Researcher: The target is a DUF2141 domain-containing protein from Bacteria candidate phyla.

Target sequence: MWLGGVLALLSAATAAPEPATARPETPSTIAVHVRGARSSRGELVVVLYGANPDDFLKKGRRLARERVPARTEAVTVRLAAPGPGLYAVAVYHDENGNRKFDRRWFGLPVEGFGVSNNPKVTLRAPSHAEAAFPVGRGLAVVEISLRY

Starting nanobody, numbered sequentially: EVQLVESGGGLVQPGGSLRLSCAASGRTSSIYILAWFRQAPGQEREFVAGIHPRLNLDLYADSVRGRFTNSRDNSKNTLYLQMNSLRAEDTAVYYCAADVSYGHVINLTADQFDYWGQGTLVTVSS

Backbone model:
């Protein structure tokens, strides 16, 4: 007669993590670091576009938009993307607060403007191909410099 | 050429706090991102928190935002991770990692990081 208490160490398997975030449908997060605003007037408007080049910089075709107070110091703005994929980001400085700069401009922008990858400024609007970047799971960091 | 040494891991109760340290040496001026990753058993390494030193930018995974805080001591080239309100799911080996590759876009995934420390174990358990 013996009392063999086999204490099963199955409790170690309880480390199956339930992430606090919504992992199955968790969007990828894009931290957009914006610098070069010339004034603290108005807002910075940060706009996310997907993989379709025909949607880029088009009214009504954005995936997400965030507005933050403008600052001359750098500002970080977080965008939720619907998952891994190809994206492009545009930022404009709505200095007068009229909120009418979400239309594409012909020629150079009147207000501060920038897109992901910081392509060289020309007389033409940047293309989707110039601004596009891949995003994986989790967090990506994108540095964008405004130009006026 | 970059060496990373972690310390500060240990056993802590749920709701407790712990501070990790990552001492960087070698060509530390080449670092674009210095980050903490963690790996639980059976899982891939996942990004936790990091800094972009040139941009003075702190980065956090959504799962730790508000609970974990970066800080650093520039005189010691040391990155700290203050971990508060710890939960069982925070149990993992925590790694310090450095990305020395320049880019306008950096995905914070393990395969983008060039240098790794040996890891420090954090166990959150009653």
């Amino acid at each position: 007669m013996w009392l063999g208490g086999v204490l099963a160490l199955l409790s170690a398997a309880t480390a199956a993590p339930e992430p606090a975030t919504a992992r199955p449908e968790t969007p990828s997060t894009i931290a957009v670091h914006v610098r070069g605003a010339r004034s603290s007037r108005g807002e910075l408007v940060v706009v996310l576009y997907g993989a379709n080049p025909d949607d880029f910089l088009k009214k009504g075709r954005r995936l997400a938009r965030e507005r933050v107070p403008a600052r001359t110091e750098a500002v970080t703005v977080r965008l939720a993307a619907p998952g891994p994929g190809l994206y492009a980001v545009a930022v404009y400085h709505d200095e007068n607060g009229n909120r009418k700069f979400d239309r594409r401009w012909f020629g150079l922008p009147v207000e501060g403007f920038g897109v992901s990858n910081n392509p060289k400024v020309t007389l033409r609007a940047p293309s989707h191909a110039e601004a596009a970047f891949p995003v994986g799971r989790g967090l990506a960091v994108v540095e964008i410099s405004l130009r006026y | 050429e970059v060496q990373l040494v972690e310390s500060g891991g240990g056993l802590v109760q749920p709701g407790g706090s712990l501070r990790l340290s990552c001492a960087a040496s070698g060509r530390t001026s080449s670092i674009y991102i210095l980050a903490w990753f963690r790996q639980a058993p059976g899982q891939e390494r996942e990004f936790v928190a990091g800094i972009h030193p040139r941009l003075n930018l702190d980065l956090y995974a959504d799962s730790v935002r508000g609970r974990f805080t970066n800080s650093r001591d520039n005189s010691k080239n040391t990155l700290y991770l203050q971990m508060n309100s710890l939960r069982a799911e925070d149990t993992a080996v925590y790694y310090c990692a450095a990305d020395v590759s320049y880019g306008h876009v950096i995905n914070l995934t393990a395969d983008q990081f060039d240098y790794w420390g040996q890891g420090t174990l954090v166990t959150v358990s009653s």

Modeller: Every structure and effect here is computed by prediction, not measured.

Researcher: The first step puts glutamate in place of Leu55, phenylalanine in place of Leu57 and threonine in place of Leu59, all in the nanobody's CDR2.

Modeller: Computed binding goes down. Leu55 lies against the target's His33 and Glu143, Leu57 against its His33 and Thr76, and Leu59 against its Val141. The variant has no reliable placement. Glutamate might repel Glu143, but no replacement can be singled out.

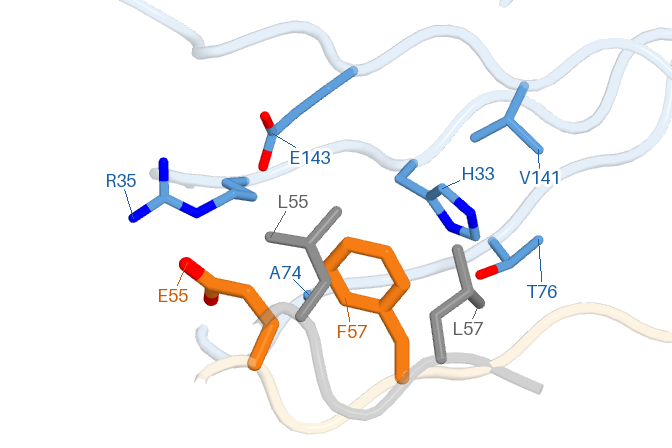
Positions 55 and 57 near target His33, Thr76 and Glu143, with old side chains gray, new ones orange and target residues blue. Here and below, any dashes link polar atoms that lie close in one sampled model; a bond that most other predictions lack is treated as absent in the text.

Researcher: What about glycine in place of Pro53, in CDR2?

Modeller: Predicted affinity is much higher, and this becomes the working design. Neither residue steadily touches the target, but CDR3's Tyr102 gains a hydrogen bond to target Glu143. Glycine's flexibility may let the loops settle differently.

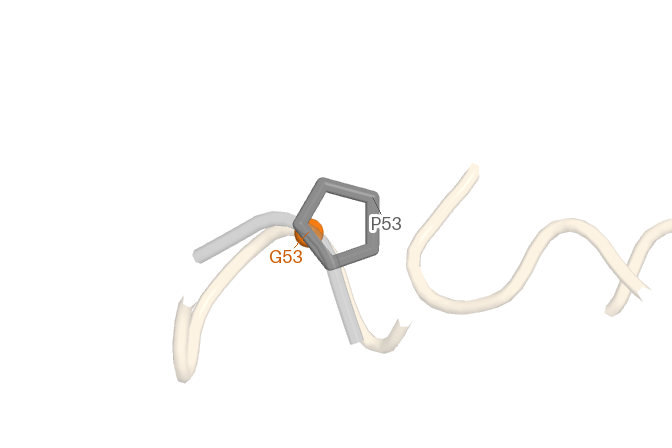
Glycine replacing Pro53, with no target residue close enough to draw.

Researcher: And valine in place of Leu59, with methionine in place of His104 and valine in place of Leu108 in CDR3?

Modeller: The combination is predicted to be very damaging. Both leucines cover target Leu139 and Val141, while His104 hydrogen-bonds to target Asn118 and Glu143. No dependable pose remains. The shorter valines may leave that hydrophobic patch poorly covered.

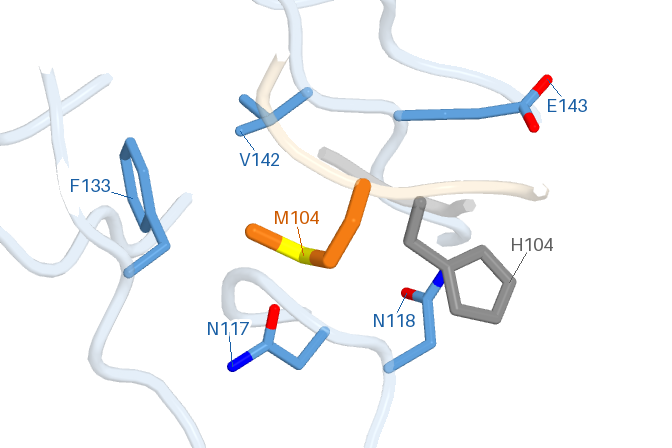
Methionine replacing His104 near target Asn117, Asn118 and Glu143.

Researcher: Isoleucine in place of Leu57, lysine in place of Leu59 and arginine in place of Tyr102?

Modeller: That scores far below the working design. The original residues meet the target at Thr76, the Leu139–Val141 patch and Glu143, respectively. Arginine could in principle pair with Glu143, but the variant's position is too uncertain to tell.

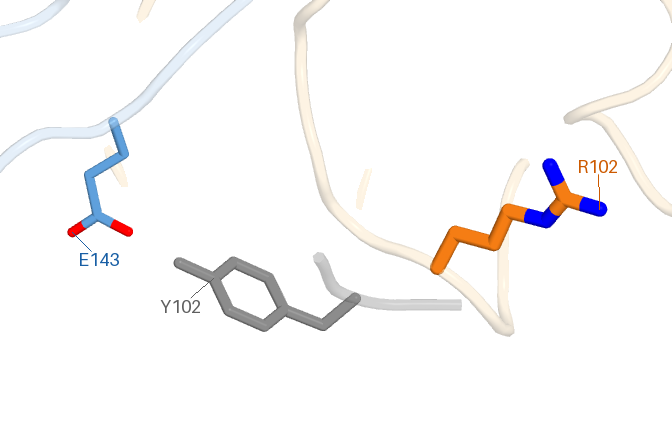
Arginine replacing Tyr102 near target Glu143, with the variant laid onto the earlier pose.

Researcher: Just alanine in place of Leu59?

Modeller: Computed binding drops sharply, and no clear binding mode emerges. A methyl group probably cannot cover target Leu139 and Val141 as leucine does. The earlier combinations also removed this leucine, which may have contributed to their losses.

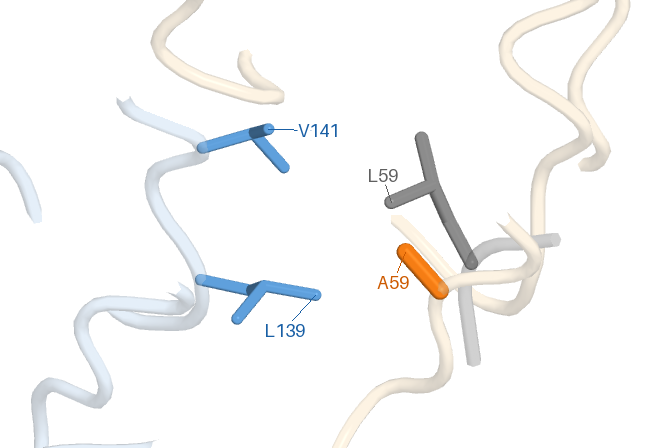
Alanine replacing Leu59 beside target Leu139 and Val141.

Researcher: Within CDR3, arginine in place of Tyr102, aspartate in place of Asn107 and lysine in place of Thr109?

Modeller: Together they are predicted to be strongly deleterious, leaving the pose unresolved. Tyr102 bonds to target Glu143, and Thr109 only grazes target Arg137. Asn107 hydrogen-bonds to the target backbone at Pro134 and Gly136 and touches Val135. Aspartate lacks its amide donor, and lysine might repel Arg137, but these effects cannot be separated.

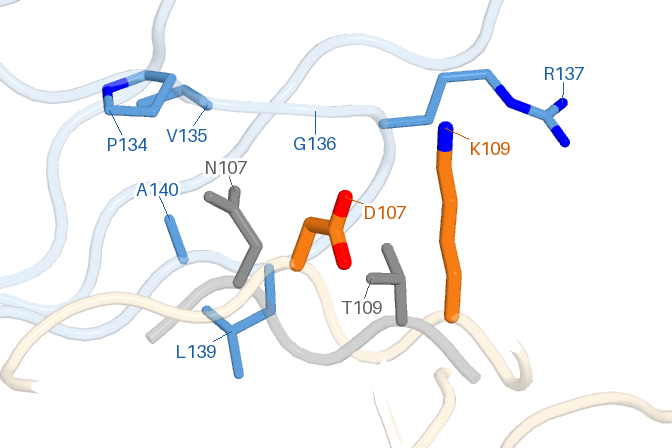
Aspartate replacing Asn107 and lysine replacing Thr109 near target Pro134, Gly136 and Arg137.

Researcher: How does lysine in place of Leu57 fare?

Modeller: Predicted affinity is far lower. Leucine rests on target Thr76, whereas the lysine variant finds no convincing fit. A charged group may be costly against this strand.

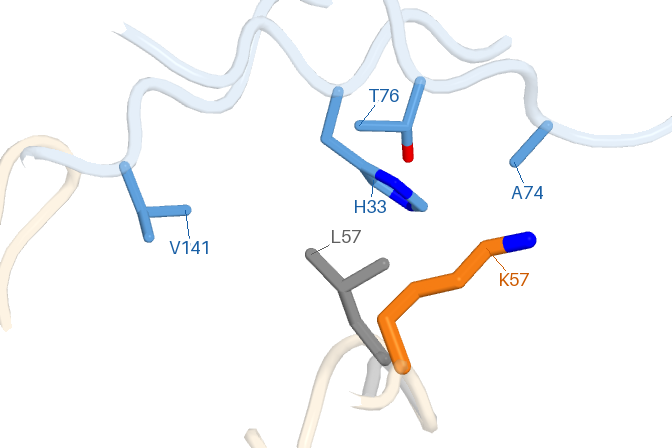
Lysine replacing Leu57 near target His33 and Thr76, with the variant laid onto the earlier pose.

Researcher: Tyrosine in place of Asn107?

Modeller: Computed binding goes down a long way. Tyrosine keeps the hydrogen bond to target Pro134 and leans on Pro134 and Ala140, but loses the Gly136 bond and Val135 contact. The nanobody's Tyr102 also lets go of target Glu143. The ring seems a poor substitute for a compact amide.

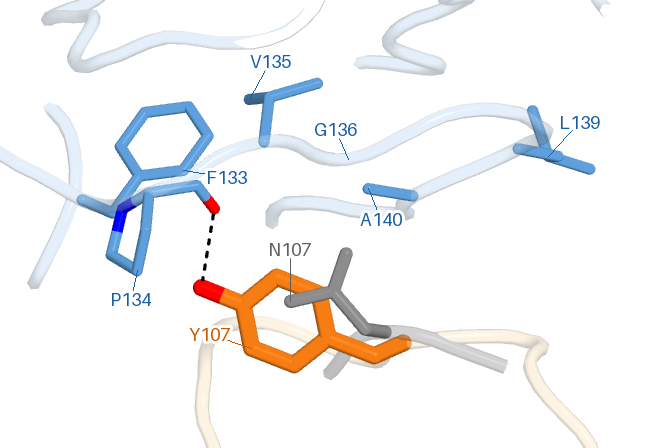
Tyrosine replacing Asn107 near target Pro134, Gly136 and Ala140.

Researcher: Leucine in place of Val105, in CDR3?

Modeller: It scores well below the working design, without a trustworthy pose. Valine nestles against target Phe133 and Val142. Leucine is also hydrophobic, so its extra length or weaker preference for strands may be the problem.

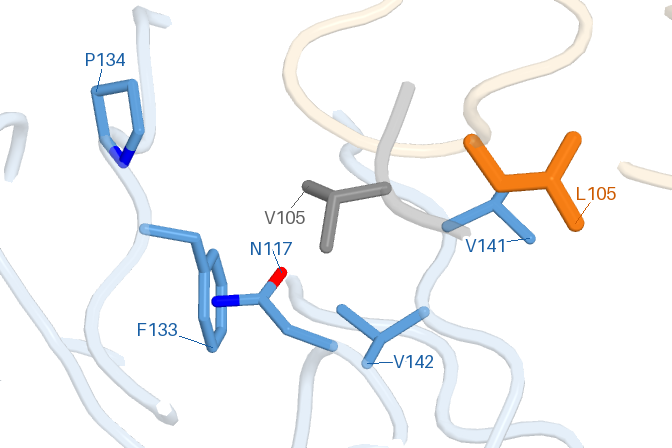
Leucine replacing Val105 near target Phe133 and Val142, with the variant laid onto the earlier pose.

Researcher: Lysine in place of His104?

Modeller: This is predicted to be damaging. Histidine touches target Asn117 and Asn118, hydrogen-bonds to Asn118 and Glu143, and pairs with Glu143 backbone to backbone. Lysine merely brushes target Asn117 and Val141, forming no salt bridge with the glutamate.

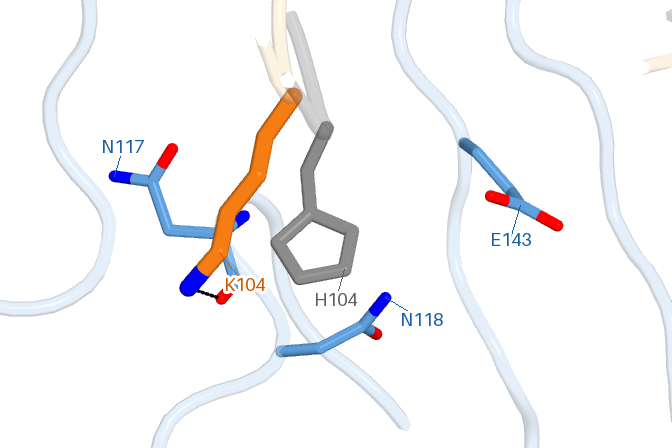
Lysine replacing His104 near target Asn117, Asn118 and Glu143.

Researcher: Phenylalanine in place of Asn107?

Modeller: Predicted affinity is much lower, and the docking becomes uncertain. This ring has no polar group to take over asparagine's bonds to the target's Pro134 and Gly136, and its bulk may also interfere.

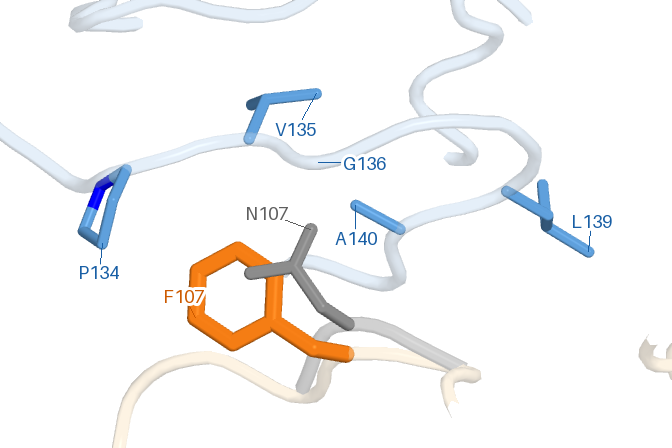
Phenylalanine replacing Asn107 near target Pro134 and Gly136, with the variant laid onto the earlier pose.

Researcher: Valine in place of Ile106, in CDR3?

Modeller: The replacement is predicted to be beneficial and joins the working design. The backbone hydrogen bond with target Val141 persists, and valine adds close contact with that residue. It keeps isoleucine's strand-friendly branching, and being smaller may let it sit more snugly.

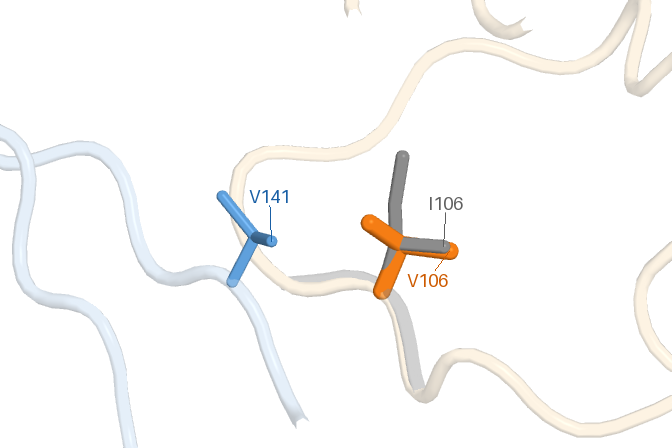
Valine replacing Ile106 beside target Val141.

Researcher: Threonine in place of Tyr32 in CDR1, with lysine in place of Asp99 and serine in place of His104 in CDR3?

Modeller: Computed binding goes up, so all three carry forward. Positions 32 and 99 have no lasting target contact before or after. Serine gives up histidine's side-chain contacts but keeps the backbone bond with target Glu143. These contacts don't explain the gain, and no single replacement can take credit.

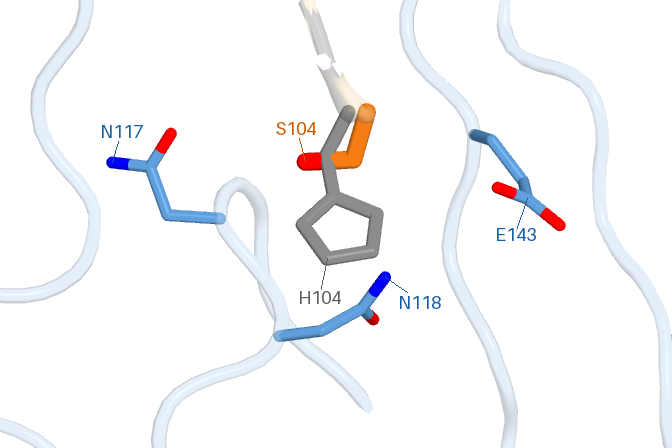
Serine replacing His104 near target Asn117, Asn118 and Glu143.

Researcher: Now lysine in place of Ser104?

Modeller: It scores below the working design. Both residues make the backbone bond with target Glu143, so the contacts leave the loss unexplained. Again, lysine gains no salt bridge.

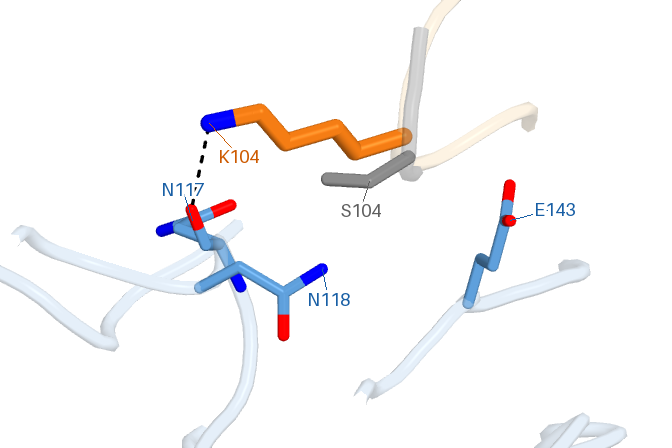
Lysine replacing Ser104 near target Asn118 and Glu143.

Researcher: Histidine in place of Asn107?

Modeller: It is predicted to be highly deleterious. Histidine touches target Pro134 and bonds to its backbone, but misses Gly136 and Val135, as tyrosine does. Polarity alone seems insufficient without asparagine's shape.

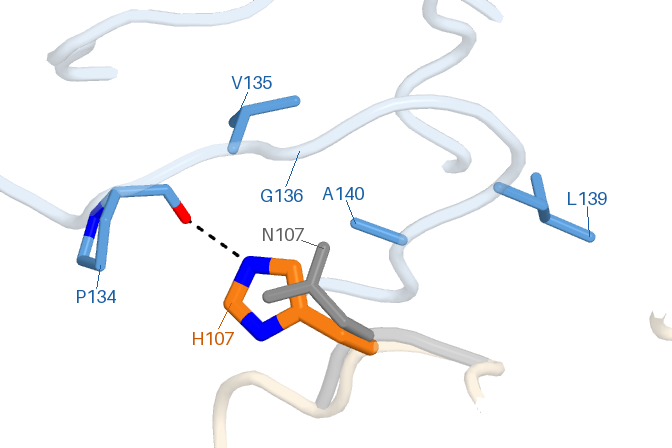
Histidine replacing Asn107 near target Pro134 and Gly136, with the old binder laid onto the new pose.

Researcher: Proline in place of Ser104?

Modeller: Predicted affinity is lower. Proline retains the backbone bond with target Glu143 and adds contact with target Asn117, so lost contacts are not the explanation. Its rigid ring may strain the loop.

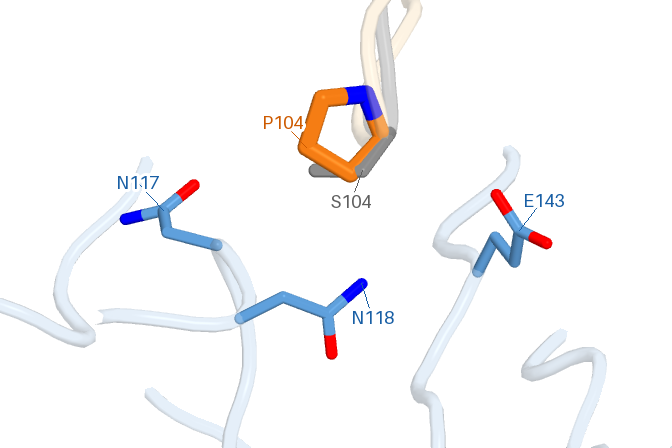
Proline replacing Ser104 near target Asn117 and Glu143.

Researcher: Which design comes out best overall?

Modeller: The one carrying Thr32, Gly53, Lys99, Ser104 and Val106. Its computed binding is far above the starting nanobody's, and its interface is confidently predicted.

Its sequence: EVQLVESGGGLVQPGGSLRLSCAASGRTSSITILAWFRQAPGQEREFVAGIHGRLNLDLYADSVRGRFTNSRDNSKNTLYLQMNSLRAEDTAVYYCAAKVSYGSVVNLTADQFDYWGQGTLVTVSS

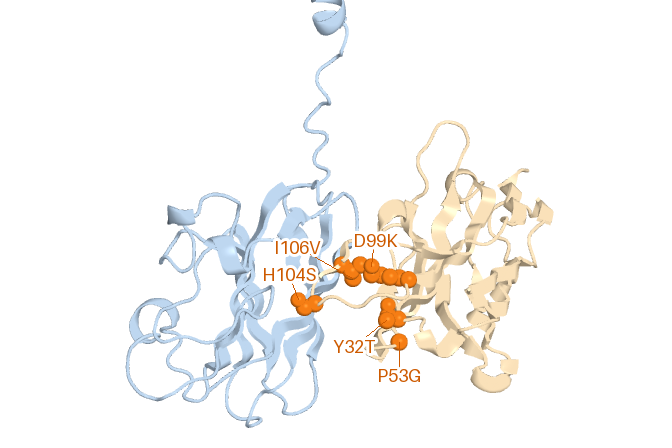
The final complex, with the target pale blue, the binder pale orange and side chains that differ from the start as orange spheres.

Researcher: What does this target want from a binder?

Modeller: The predictions favor a CDR3 that runs along a target strand, with binder positions 104, 106 and 108 bonding backbone to backbone with Glu143, Val141 and Leu139. They favor valine at 105 against target Phe133 and Val142, valine at 106, and asparagine at 107 to reach both Pro134 and Gly136. Serine is accommodated at 104.

In CDR2, they favor glycine at 53, leucine at 57 against target Thr76, and leucine at 59, which shares the Leu139–Val141 patch with the binder's Leu108.

The binder's Leu55 and Tyr102 also meet target Glu143, while framework Glu44 and Asp62 form salt bridges with target Arg137 and Arg78, respectively, though none is tested alone. The predictions argue against aromatic rings at 107, leucine at 105, alanine at 59, lysine at 57, and lysine or proline at 104.